Target, DNA polymerase III subunit chi from Idiomarina: MPSATFFLVQTTDEDEKNNLICDKIADLFRQYRKLLVVCEDQQQAELFDELLWQRPADGFIPHALVGEALPNGAPVTLSWRQSEQQPRTGMALFNLASQVPEIAQRSQHIFDLVPAPEDEKAVARERYKHYRARGCQMRTEPLTAKHN
Starting antibody Fv, heavy chain then light chain, each numbered sequentially from its own first residue: VH: EVQLQESGPSLVKPSQTLSLTCSVTGDSVTRRISSWIRKFPGNKLEYMGYINISGGTVYHPSLKSRISITRDTSKNQYYLQLNSVTTEDTATYYCASLYRGVWGAGTTVTVSS VL: DIVLTQSPATLSVTPGDSVSLSCRASQSVSLGLHWYQQKSHESPRLLIKYANMLMSGIPSRFSGSGSGTDFTLSINSVETEDFGMYFCQQFYTPLITFGGGTKLEIK

Here is the predicted structure of the unmutated complex.
Amino acid sequence: MPSATFFLVQTTDEDEKNNLICDKIADLFRQYRKLLVVCEDQQQAELFDELLWQRPADGFIPHALVGEALPNGAPVTLSWRQSEQQPRTGMALFNLASQVPEIAQRSQHIFDLVPAPEDEKAVARERYKHYRARGCQMRTEPLTAKHN
Amino acid sequence: EVQLQESGPSLVKPSQTLSLTCSVTGDSVTRRISSWIRKFPGNKLEYMGYINISGGTVYHPSLKSRISITRDTSKNQYYLQLNSVTTEDTATYYCASLYRGVWGAGTTVTVSS
Amino acid sequence: DIVLTQSPATLSVTPGDSVSLSCRASQSVSLGLHWYQQKSHESPRLLIKYANMLMSGIPSRFSGSGSGTDFTLSINSVETEDFGMYFCQQFYTPLITFGGGTKLEIK
């Protein structure tokens, strides 16, 4: 049974939000061992590709952009909405984009965000409805640093 | 396509400050960690330090008292200052976007009286 | 500091030979090791990231293996353009360090 978890973003500070996302990527990598992160665009993917070298400070997170490496890629793979590269199946999905990516239909574990701005929350509600209509088990929790 | 190019003097006298510029094209210095590396005679590579996306710096501990890395985002450049140089600072200096594997062509600096 | 020790310092071979270059870390760096090639008067060229991920555009005769403390760069059937210096580099910690290099030269 597929699952979809929404993390509630409780900050409007973009740098704080990005740091919390990096921490969550690390947590999800430790839990699922293979994580596909889908960004809004290539610029956002490249930003997180760079940020993950520094955050988390004590963690080594092997990551690469989609298409950069051997066919199996890095365990954490960064992609974006309109990438021409085909993402691999069998990965947990962390969606940072405004729309549900096509790969989500084949994903067993889906993670998404509820952004802080009200107009962006409306877009997130449409993604929530999409996952629920697919029959995913839905969960919502705050976006926080891992406490283990 | 990202390109990095070093510029600065090829000869510096002992006790002076070595100042180098890295000019970046094809990407913004605010979107990449910007590094300086040097290669000594005998092919030993030393990572000198970096300036990160937010402007924070990290330096090799052996250089910390003498090094400064800064940037000018309007010119899309970043800079190395190495104070109080000695002949042991003679090396080829590279700017690099190291996590991307992109290096400049390098510039050779000789420290000599 | 994490010290990377490369061996041998020099490797003399005939084109067509297959070779292995060693990099040993003073403590575990997990998969956090890159391999570079540097030819005379050129900037370093990234061959392999994360110990075994061949970069786009690098010939398939190059491969990497290992994790933790022991890493190997292999070249199957060396070609004349492969001669030059080879460096390993760890990025497991923010204080990045390089190995001393292996010179691959024609016999």
């Amino acid at each position: 049974m597929p699952s979809a978890t929404f993390f509630l973003v409780q900050t409007t500070d973009e740098d704080e939000k990005n740091n919390l996302i990096c921490d969550k990527i690390a947590d999800l990598f430790r839990q699922y061992r293979k994580l596909l992160v889908v960004c809004e665009d290539q610029q956002q993917a490249e930003l997180f590709d760079e940020l993950l070298w520094q955050r988390p400070a004590d963690g080594f997170i092997p990551h690469a952009l989609v298409g950069e490496a051997l066919p199996n890629g890095a365990p954490v793979t960064l992609s974006w909405r309109q990438s021409e590269q085909q993402p691999r199946t069998g990965m947990a999905l962390f969606n940072l984009a405004s729309q549900v990516p096509e790969i989500a239909q084949r994903s067993q574990h889906i993670f998404d965000l509820v952004p802080a701005p009200e107009d962006e929350k409306a877009v997130a509600r449409e993604r929530y409805k999409h996952y629920r209509a697919r029959g995913c088990q839905m969960r919502t929790e705050p976006l926080t640093a891992k406490h283990n | 396509e990202v390109q990095l190019q070093e510029s600065g003097p090829s000869l510096v006298k002992p006790s002076q400050t070595l100042s180098l510029t890295c000019s970046v094209t094809g990407d913004s210095v605010t979107r990449r960690i910007s590094s300086w590396i040097r290669k000594f005679p005998g092919n030993k590579l030393e990572y000198m330090g970096y300036i990160n996306i937010s402007g924070g710096t990290v330096y090799h501990p052996s250089l910390k008292s003498r090094i400064s890395i800064t940037r000018d985002t309007s010119k899309n450049q970043y800079y190395l200052q190495l104070n109080s140089v000695t002949t042991e600072d003679t090396a080829t200096y590279y700017c690099a976007s190291l996590y991307r594997g992109v290096w400049g062509a390098g510039t050779t600096v000789t420290v000599s009286s | 500091d994490i010290v990377l020790t490369q061996s041998p310092a020099t490797l003399s071979v005939t084109p067509g030979d297959s070779v292995s270059l060693s990099c040993r870390a003073s403590q575990s760096v997990s998969l956090g090791l890159h391999w570079y090639q540097q030819k005379s008067h050129e900037s370093p060229r990234l061959l392999i990231k994360y110990a075994n991920m061949l970069m786009s555009g690098i010939p398939s005769r190059f491969s990497g293996s290992g994790s933790g403390t022991d890493f190997t760069l292999s070249i199957n059937s060396v070609e004349t353009e492969d001669f030059g210096m080879y460096f390993c580099q760890q990025f497991y910690t923010p204080l990045i360090t390089f190995g001393g290099g292996t010179k691959l030269e024609i016999k």

Every structure here is computed, and each change in binding is a prediction, not a measurement.

## Trial 1: heavy-chain I33N and R100S

The starting design is the first reference. Its heavy-chain I33, in CDR-H1, packs on target E50 and Q54 and makes a backbone H-bond to E50. Heavy-chain R100, in CDR-H3, packs on target D49 and forms salt bridges with D49 and E68. This trial replaces the first with asparagine and the second with serine.

The pair is expected to reduce affinity sharply, so the reference stays. The model no longer settles on a reliable placement for either new residue, leaving no contacts to compare. A likely factor is the loss of arginine's positive charge opposite two acids, but the trial cannot separate the two substitutions.

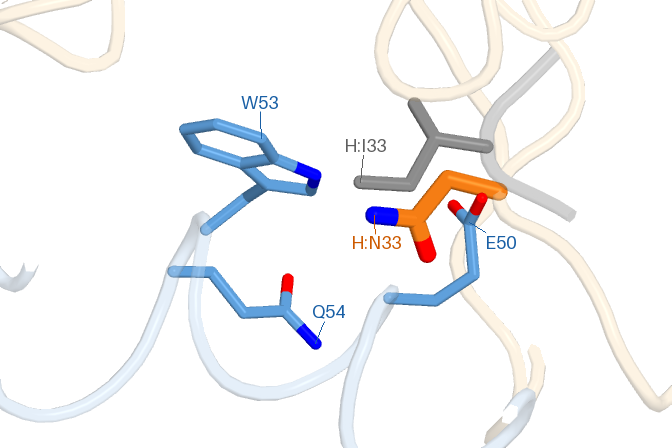
Close-up of heavy-chain I33N, with the old side chain in gray, the new one in orange and target residues E50, W53 and Q54 in blue. Throughout, dashed lines are the polar contacts of just the one model drawn; only those that persist from model to model count as bonds in the text.

## Trial 2: heavy-chain I53L and light-chain F91V

Heavy-chain I53, in CDR-H2, packs on target L47, E50 and L51. Light-chain F91, in CDR-L3, packs on target W53 and F60. Both substitutions keep a hydrophobic side chain: one changes its shape, the other makes it much smaller.

Computed binding goes up by a large margin, and the double variant becomes the reference. Oddly, both residues touch less than before: L53 packs only on E50, and V91 only on W53. Elsewhere, light-chain L54 gains a backbone-to-backbone H-bond with target L70, and light-chain S56 gains H-bonds to the backbones of G67 and E68. Perhaps the smaller valine lets the light chain sit better, though neither substitution can claim the gain alone.

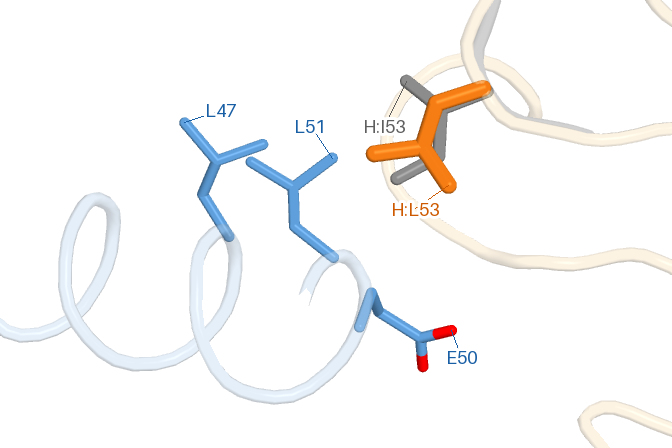
Close-up of heavy-chain I53L, with target residues L47, E50 and L51.

## Trial 3: heavy-chain R100L and light-chain Y92F

In the new reference, heavy-chain R100 forms salt bridges with target D49 and E50, packs on E50 and H-bonds to the backbone of E46. Light-chain Y92, in CDR-L3, packs on target F60. Leucine replaces the arginine, and phenylalanine the tyrosine.

This variant scores below the reference, which is retained. L100 makes no lasting contact with the target, while F92 still packs on F60. Heavy-chain R32 picks up salt bridges with E46 and E50, evidently without making up the difference. The loss of charge at position 100 is the more visible change, although Y92F may contribute.

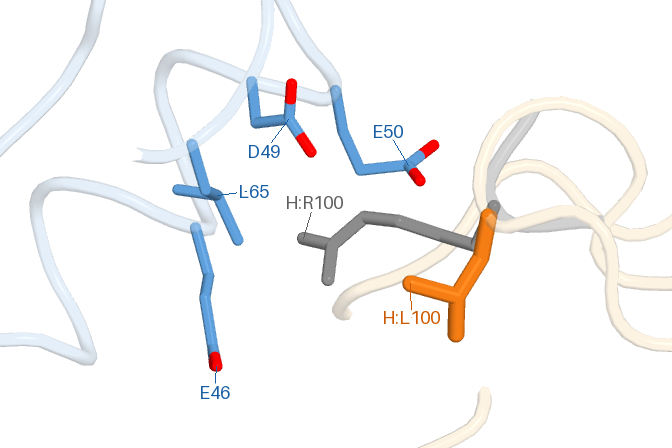
Close-up of heavy-chain R100L, with target residues E46, D49, E50 and L65.

## Trial 4: heavy-chain Y99F

Heavy-chain Y99, in CDR-H3, packs on target W53. Phenylalanine keeps the ring and removes only the hydroxyl.

The substitution is expected to reduce affinity severely, and the reference does not change. F99 still packs on W53, and heavy-chain R100 even gains a salt bridge with E46. However, heavy-chain R31 loses its salt bridge with E46 and its H-bond to the Q43 backbone, and N52 no longer packs on Q54. The hydroxyl seems to matter, but the contacts do not show how.

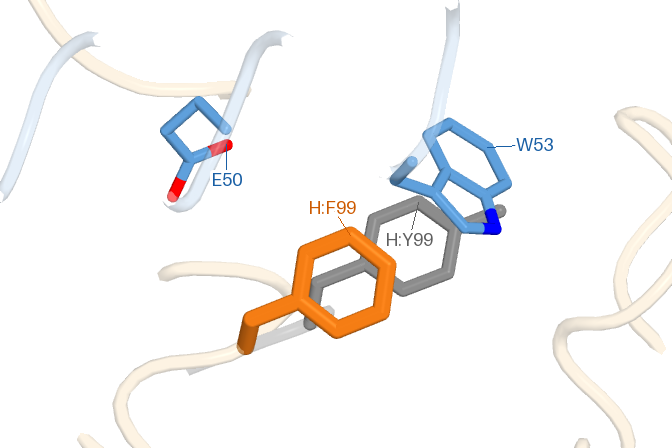
Close-up of heavy-chain Y99F, with target residues E50 and W53.

## Trial 5: light-chain L54T and Y92G

Light-chain L54, in CDR-L2, shares a backbone-to-backbone H-bond with target L70, and light-chain Y92 packs on target F60. Threonine and glycine take their places.

Computed binding goes down steeply; the reference holds. T54 preserves the backbone H-bond, whereas G92 retains only a marginal contact with F60. Losing the tyrosine side chain beside an aromatic target residue is a plausible cause, with the share due to L54T unknown.

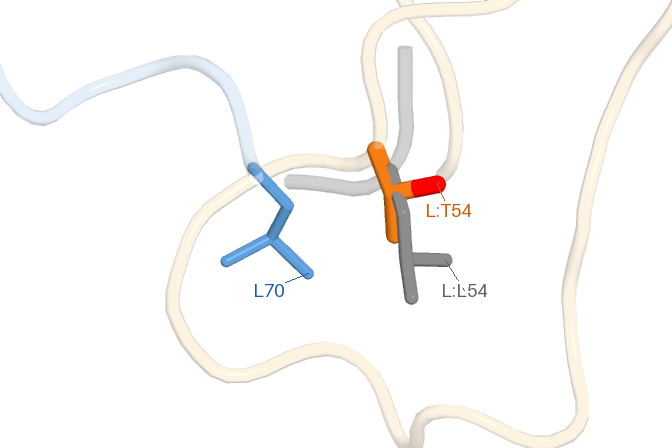
Close-up of light-chain L54T, with target residue L70.

## Trial 6: heavy-chain Y99S and light-chain V29I

Heavy-chain Y99 is again the residue packing on target W53. Light-chain V29, in CDR-L1, has no lasting target contact. Here serine replaces the tyrosine and isoleucine the valine.

The pair scores below the reference and is not adopted. S99 H-bonds to target E50 and still packs on W53; I29 only grazes F60. Meanwhile light-chain Y50 stops packing on W53, and heavy-chain R100 loses its salt bridge with E50. The new H-bond may simply not repay those losses.

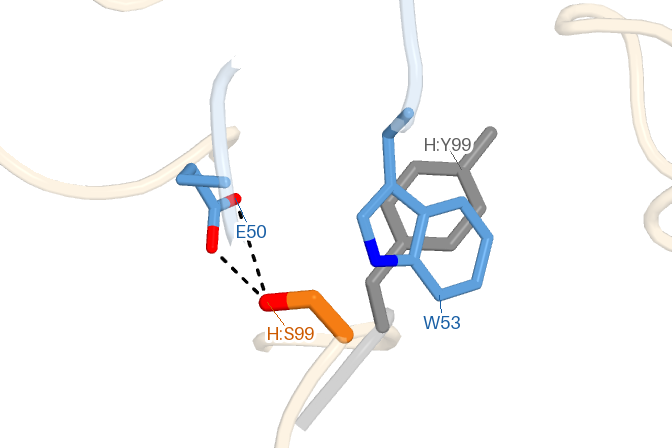
Close-up of heavy-chain Y99S, with target residues E50 and W53.

## Trial 7: heavy-chain N52D and Y99F

Heavy-chain N52, in CDR-H2, H-bonds to and packs on target Q54, while Y99 packs on W53. Aspartate adds a negative charge at the first position; phenylalanine removes the hydroxyl at the second.

Together they are expected to reduce affinity, and the reference remains in place. Both new residues keep the contacts of the old ones. The losses lie elsewhere: heavy-chain R31 gives up its salt bridge with E46, and light-chain Y50 gives up W53 and its H-bond to the H63 backbone. Y99F already fared badly alone, so the part played by N52D is unclear.

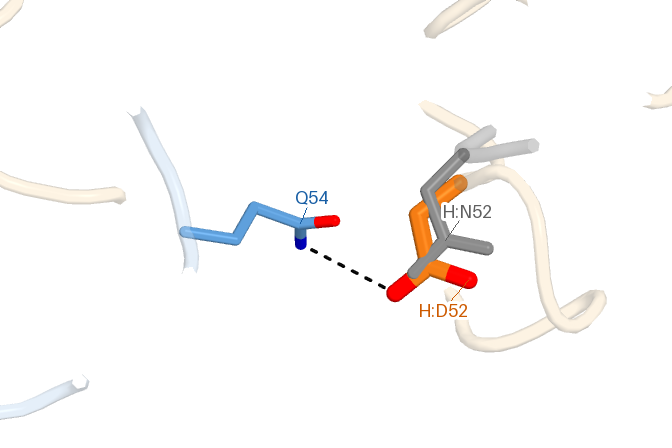
Close-up of heavy-chain N52D, with target residue Q54.

## Trial 8: heavy-chain Y99L

Leucine now replaces heavy-chain Y99 and its packing on target W53, exchanging an aromatic ring and hydroxyl for a purely aliphatic side chain.

Computed binding falls far below the reference, which stands. L99 packs on both E50 and W53, and heavy-chain I33, Y50 and L98 also reach W53. In exchange, L53 leaves E50, R100 loses its salt bridge with E50, and light-chain Y50 leaves W53. More hydrophobic contact does not help here, perhaps because leucine offers nothing polar beside E50.

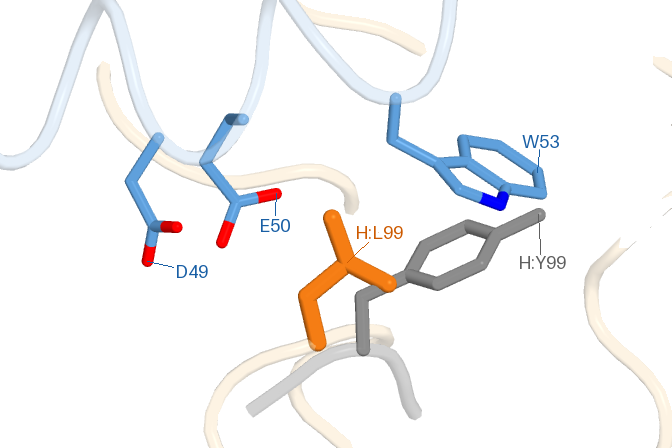
Close-up of heavy-chain Y99L, with target residues D49, E50 and W53.

## Trial 9: heavy-chain Y99S and light-chain Y50F

Heavy-chain Y99 packs on target W53. Light-chain Y50, in CDR-L2, packs on W53, F60, P62 and H63 and H-bonds to the H63 backbone. Serine replaces the first, phenylalanine the second.

This pair is expected to enhance affinity and becomes the reference. The binder shifts its pose. S99 H-bonds to E50 and packs on W53, while F50 packs on W53, I61, P62 and H63. Heavy-chain L53 gains a backbone H-bond to Q54, though R31 loses its contacts with Q43 and E46. The smaller serine may make room for this arrangement, but the benefit belongs to the pair.

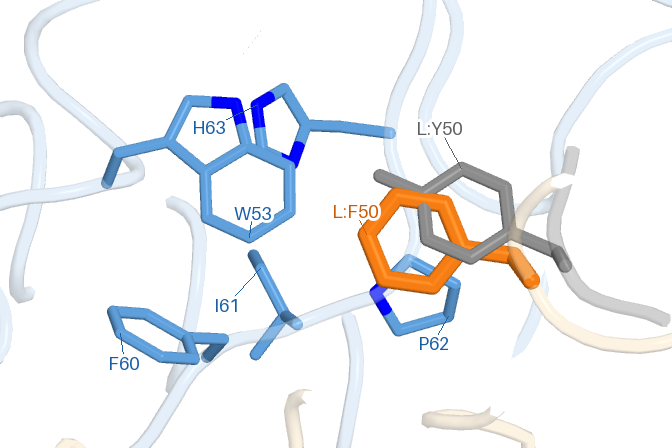
Close-up of light-chain Y50F, with target residues W53, F60, I61, P62 and H63.

## Trial 10: heavy-chain I33N and light-chain F50T

In this reference, heavy-chain I33 packs on target E50 and W53 and makes a backbone H-bond to E50. Light-chain F50 packs on W53, I61, P62 and H63. Asparagine and threonine replace them.

The result scores far below the reference, so nothing is carried forward. The pose shifts again. N33 adds an H-bond to E50 but leaves W53, and T50 touches only P62. Threonine is probably too small to replace the aromatic ring, although I33N may also do harm.

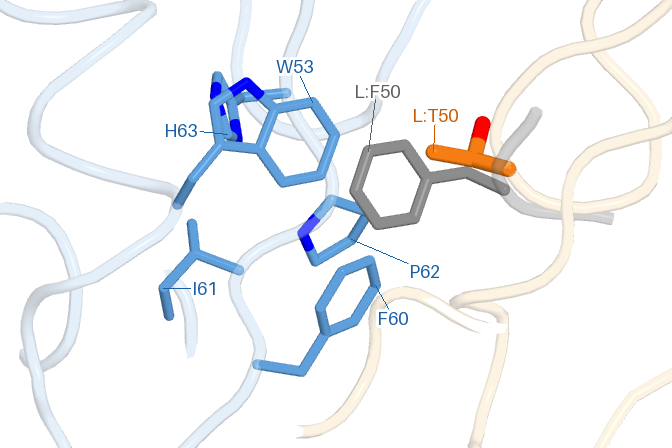
Close-up of light-chain F50T, with target residues W53, F60, I61, P62 and H63.

## Trial 11: light-chain F50Y and Y92G

Light-chain F50 packs on target W53, I61, P62 and H63, and Y92 now shares a backbone-to-backbone H-bond with F60. The substitutions restore tyrosine at position 50 and put glycine at 92.

Computed binding drops heavily, and the reference is kept. Y50 packs only on F60 and P62, and G92 has just a slight contact with F60. Heavy-chain R31 and R32 gain salt bridges with E46, but L53 loses its backbone H-bond to Q54. Glycine's flexibility and missing side chain may weaken this loop, though the effect of F50Y is mixed in.

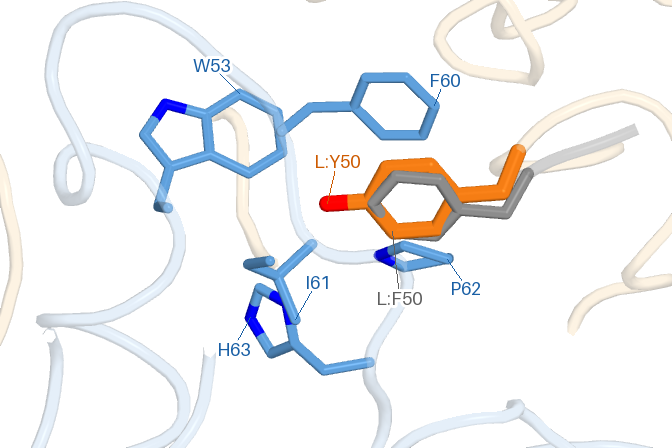
Close-up of light-chain F50Y, with target residues W53, F60, I61, P62 and H63.

## Trial 12: light-chain S30D

Light-chain S30, in CDR-L1, has no lasting target contact in the current reference. Aspartate gives it a negative charge.

The single substitution is expected to enhance affinity, and it enters the reference. D30 forms a salt bridge with target R33, and heavy-chain L53 now also packs on Q54. Opposite charges meeting at a previously idle position offer a straightforward explanation.

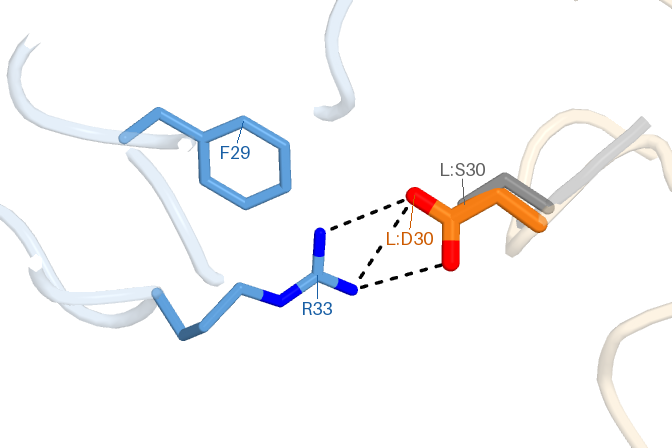
Close-up of light-chain S30D, with target residues F29 and R33.

## Trial 13: light-chain V91F

Light-chain V91 packs on target W53. Phenylalanine, the starting residue, returns alone.

Computed binding goes down by a wide margin; the reference is unchanged. F91 still packs on W53, but heavy-chain L53 loses its contacts with Q54, and L98 leaves W53. The larger ring probably crowds its surroundings.

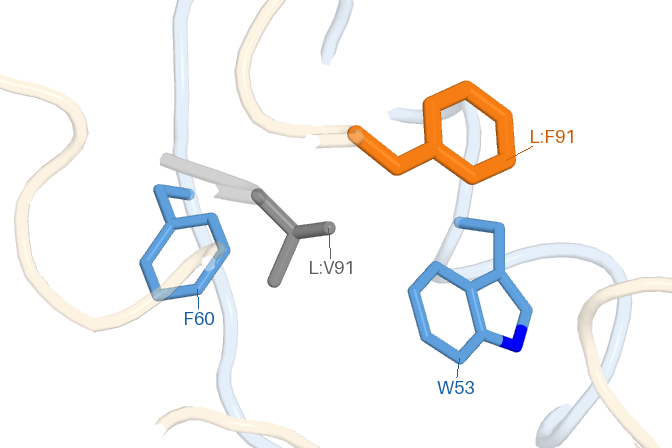
Close-up of light-chain V91F, with target residues W53 and F60.

## Trial 14: light-chain F50N and I96L

Light-chain F50 packs on target W53, I61, P62 and H63; I96, in CDR-L3, packs on F60. Asparagine and leucine replace them.

The pair scores far below the reference and is dropped. N50 H-bonds to the H63 backbone but packs only on P62, while L96 leaves F60 for a faint contact with W53. A small polar side chain seems a poor substitute for the ring at position 50, with I96L a possible second cause.

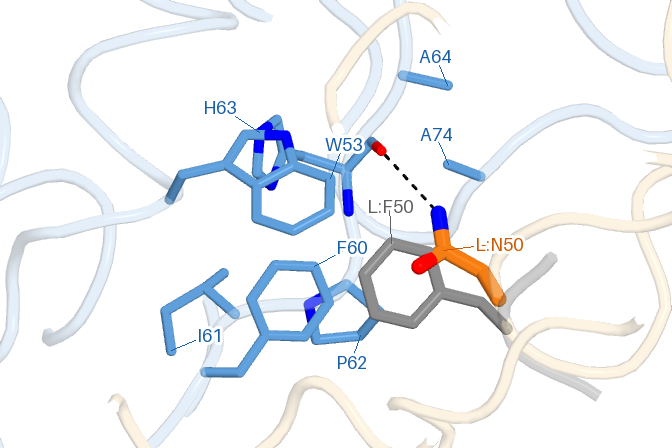
Close-up of light-chain F50N, with target residues W53, F60, I61, P62, H63, A64 and A74.

## Trial 15: heavy-chain S99Y and light-chain F50Y

Heavy-chain S99 H-bonds to target E50 and packs on W53, and light-chain F50 packs on W53, I61, P62 and H63. Both return to tyrosine.

The reversal is expected to reduce affinity, leaving the reference as it was. The pose shifts: Y50 regains F60 and its H-bond to the H63 backbone, and heavy-chain R31 and R100 form salt bridges with E46 and D49. But Y99 lacks the H-bond to E50, and heavy-chain I33 loses its packing on E50 and W53. The recovered polar contacts apparently do not offset this.

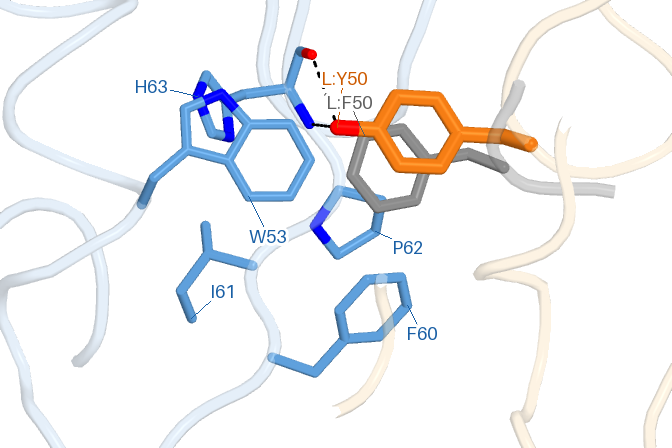
Close-up of light-chain F50Y, made together with heavy-chain S99Y, with target residues W53, F60, I61, P62 and H63.

## Trial 16: light-chain L54I and V91I

Light-chain L54 packs on target L70 and shares a backbone-to-backbone H-bond with it; V91 packs on W53. Isoleucine replaces both.

Computed binding is much lower, and the reference persists. I54 keeps the backbone H-bond but not the side-chain packing. I91 reaches both W53 and F60, yet heavy-chain L53 stops packing on Q54. Extra bulk at position 91 may again be unwelcome, but L54I could be equally responsible.

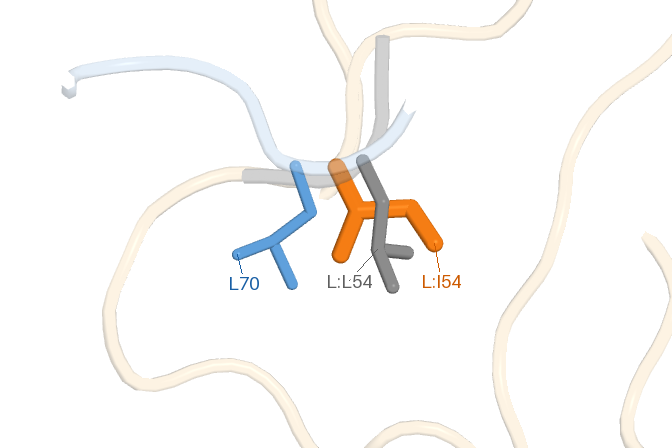
Close-up of light-chain L54I, with target residue L70.

## Trial 17: light-chain F50W

Light-chain F50 and its packing on target W53, I61, P62 and H63 come up once more, this time with tryptophan as the replacement.

Predicted affinity is essentially unchanged, so the substitution is not adopted. W50 keeps all four packing contacts and adds an H-bond to the H63 backbone. Another large aromatic ring evidently suits this site, while the extra H-bond brings no clear predicted benefit.

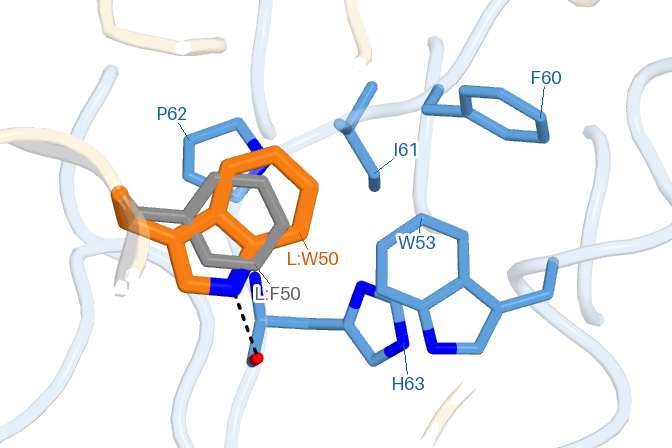
Close-up of light-chain F50W, with target residues W53, F60, I61, P62 and H63.

## The final design

The best design is the one adopted in trial 12. It carries heavy-chain I53L and Y99S with light-chain S30D, Y50F and F91V, and its computed binding is far above the start.

Final Fv, heavy chain then light chain: VH: EVQLQESGPSLVKPSQTLSLTCSVTGDSVTRRISSWIRKFPGNKLEYMGYINLSGGTVYHPSLKSRISITRDTSKNQYYLQLNSVTTEDTATYYCASLSRGVWGAGTTVTVSS VL: DIVLTQSPATLSVTPGDSVSLSCRASQSVDLGLHWYQQKSHESPRLLIKFANMLMSGIPSRFSGSGSGTDFTLSINSVETEDFGMYFCQQVYTPLITFGGGTKLEIK

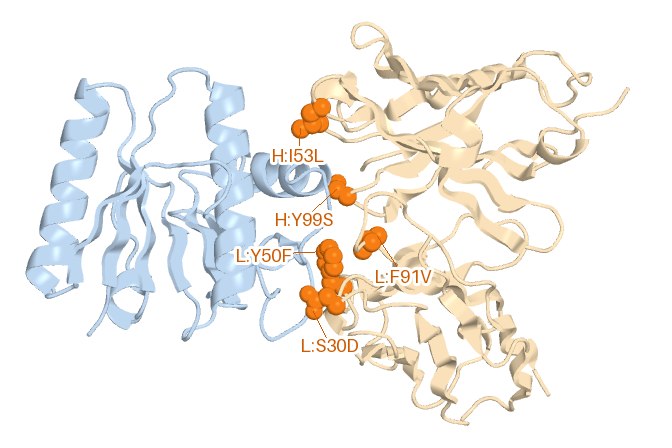
The whole final complex, target in pale blue and binder in pale orange, with the side chains that differ from the start as orange spheres.

## What this target wants from a binder

The predictions favor a binder built around target W53 and the neighboring F60–H63 stretch. Light-chain position 50 needs a large aromatic: phenylalanine and tryptophan score alike, while threonine and asparagine appear only in losing pairs. Tyrosine there is less clear, since it was never tested alone against phenylalanine. Light-chain position 91 favors compact valine; phenylalanine alone is much worse, and isoleucine loses in a pair.

Heavy-chain position 99 depends on its partner. Serine, able to H-bond to E50, does well with light-chain F50 but not in the pair tested with Y50 still present. With Y50, tyrosine is better than phenylalanine or leucine. Nearby, I33 and L53 supply hydrophobic contact along the helix containing E50 and Q54, and asparagine at 33 loses in both pairs that include it.

Charge should complement the target. Light-chain D30 facing R33 is the clearest case, and light-chain K49 pairs with E68 in both the starting and final designs. Removing heavy-chain R100 coincides with losses in two pairs, although it has no listed contact in the final model.

At the light-chain edge, the predictions favor keeping L54 against L70 and avoiding glycine at 92, with the caution that these changes were tested only in combination.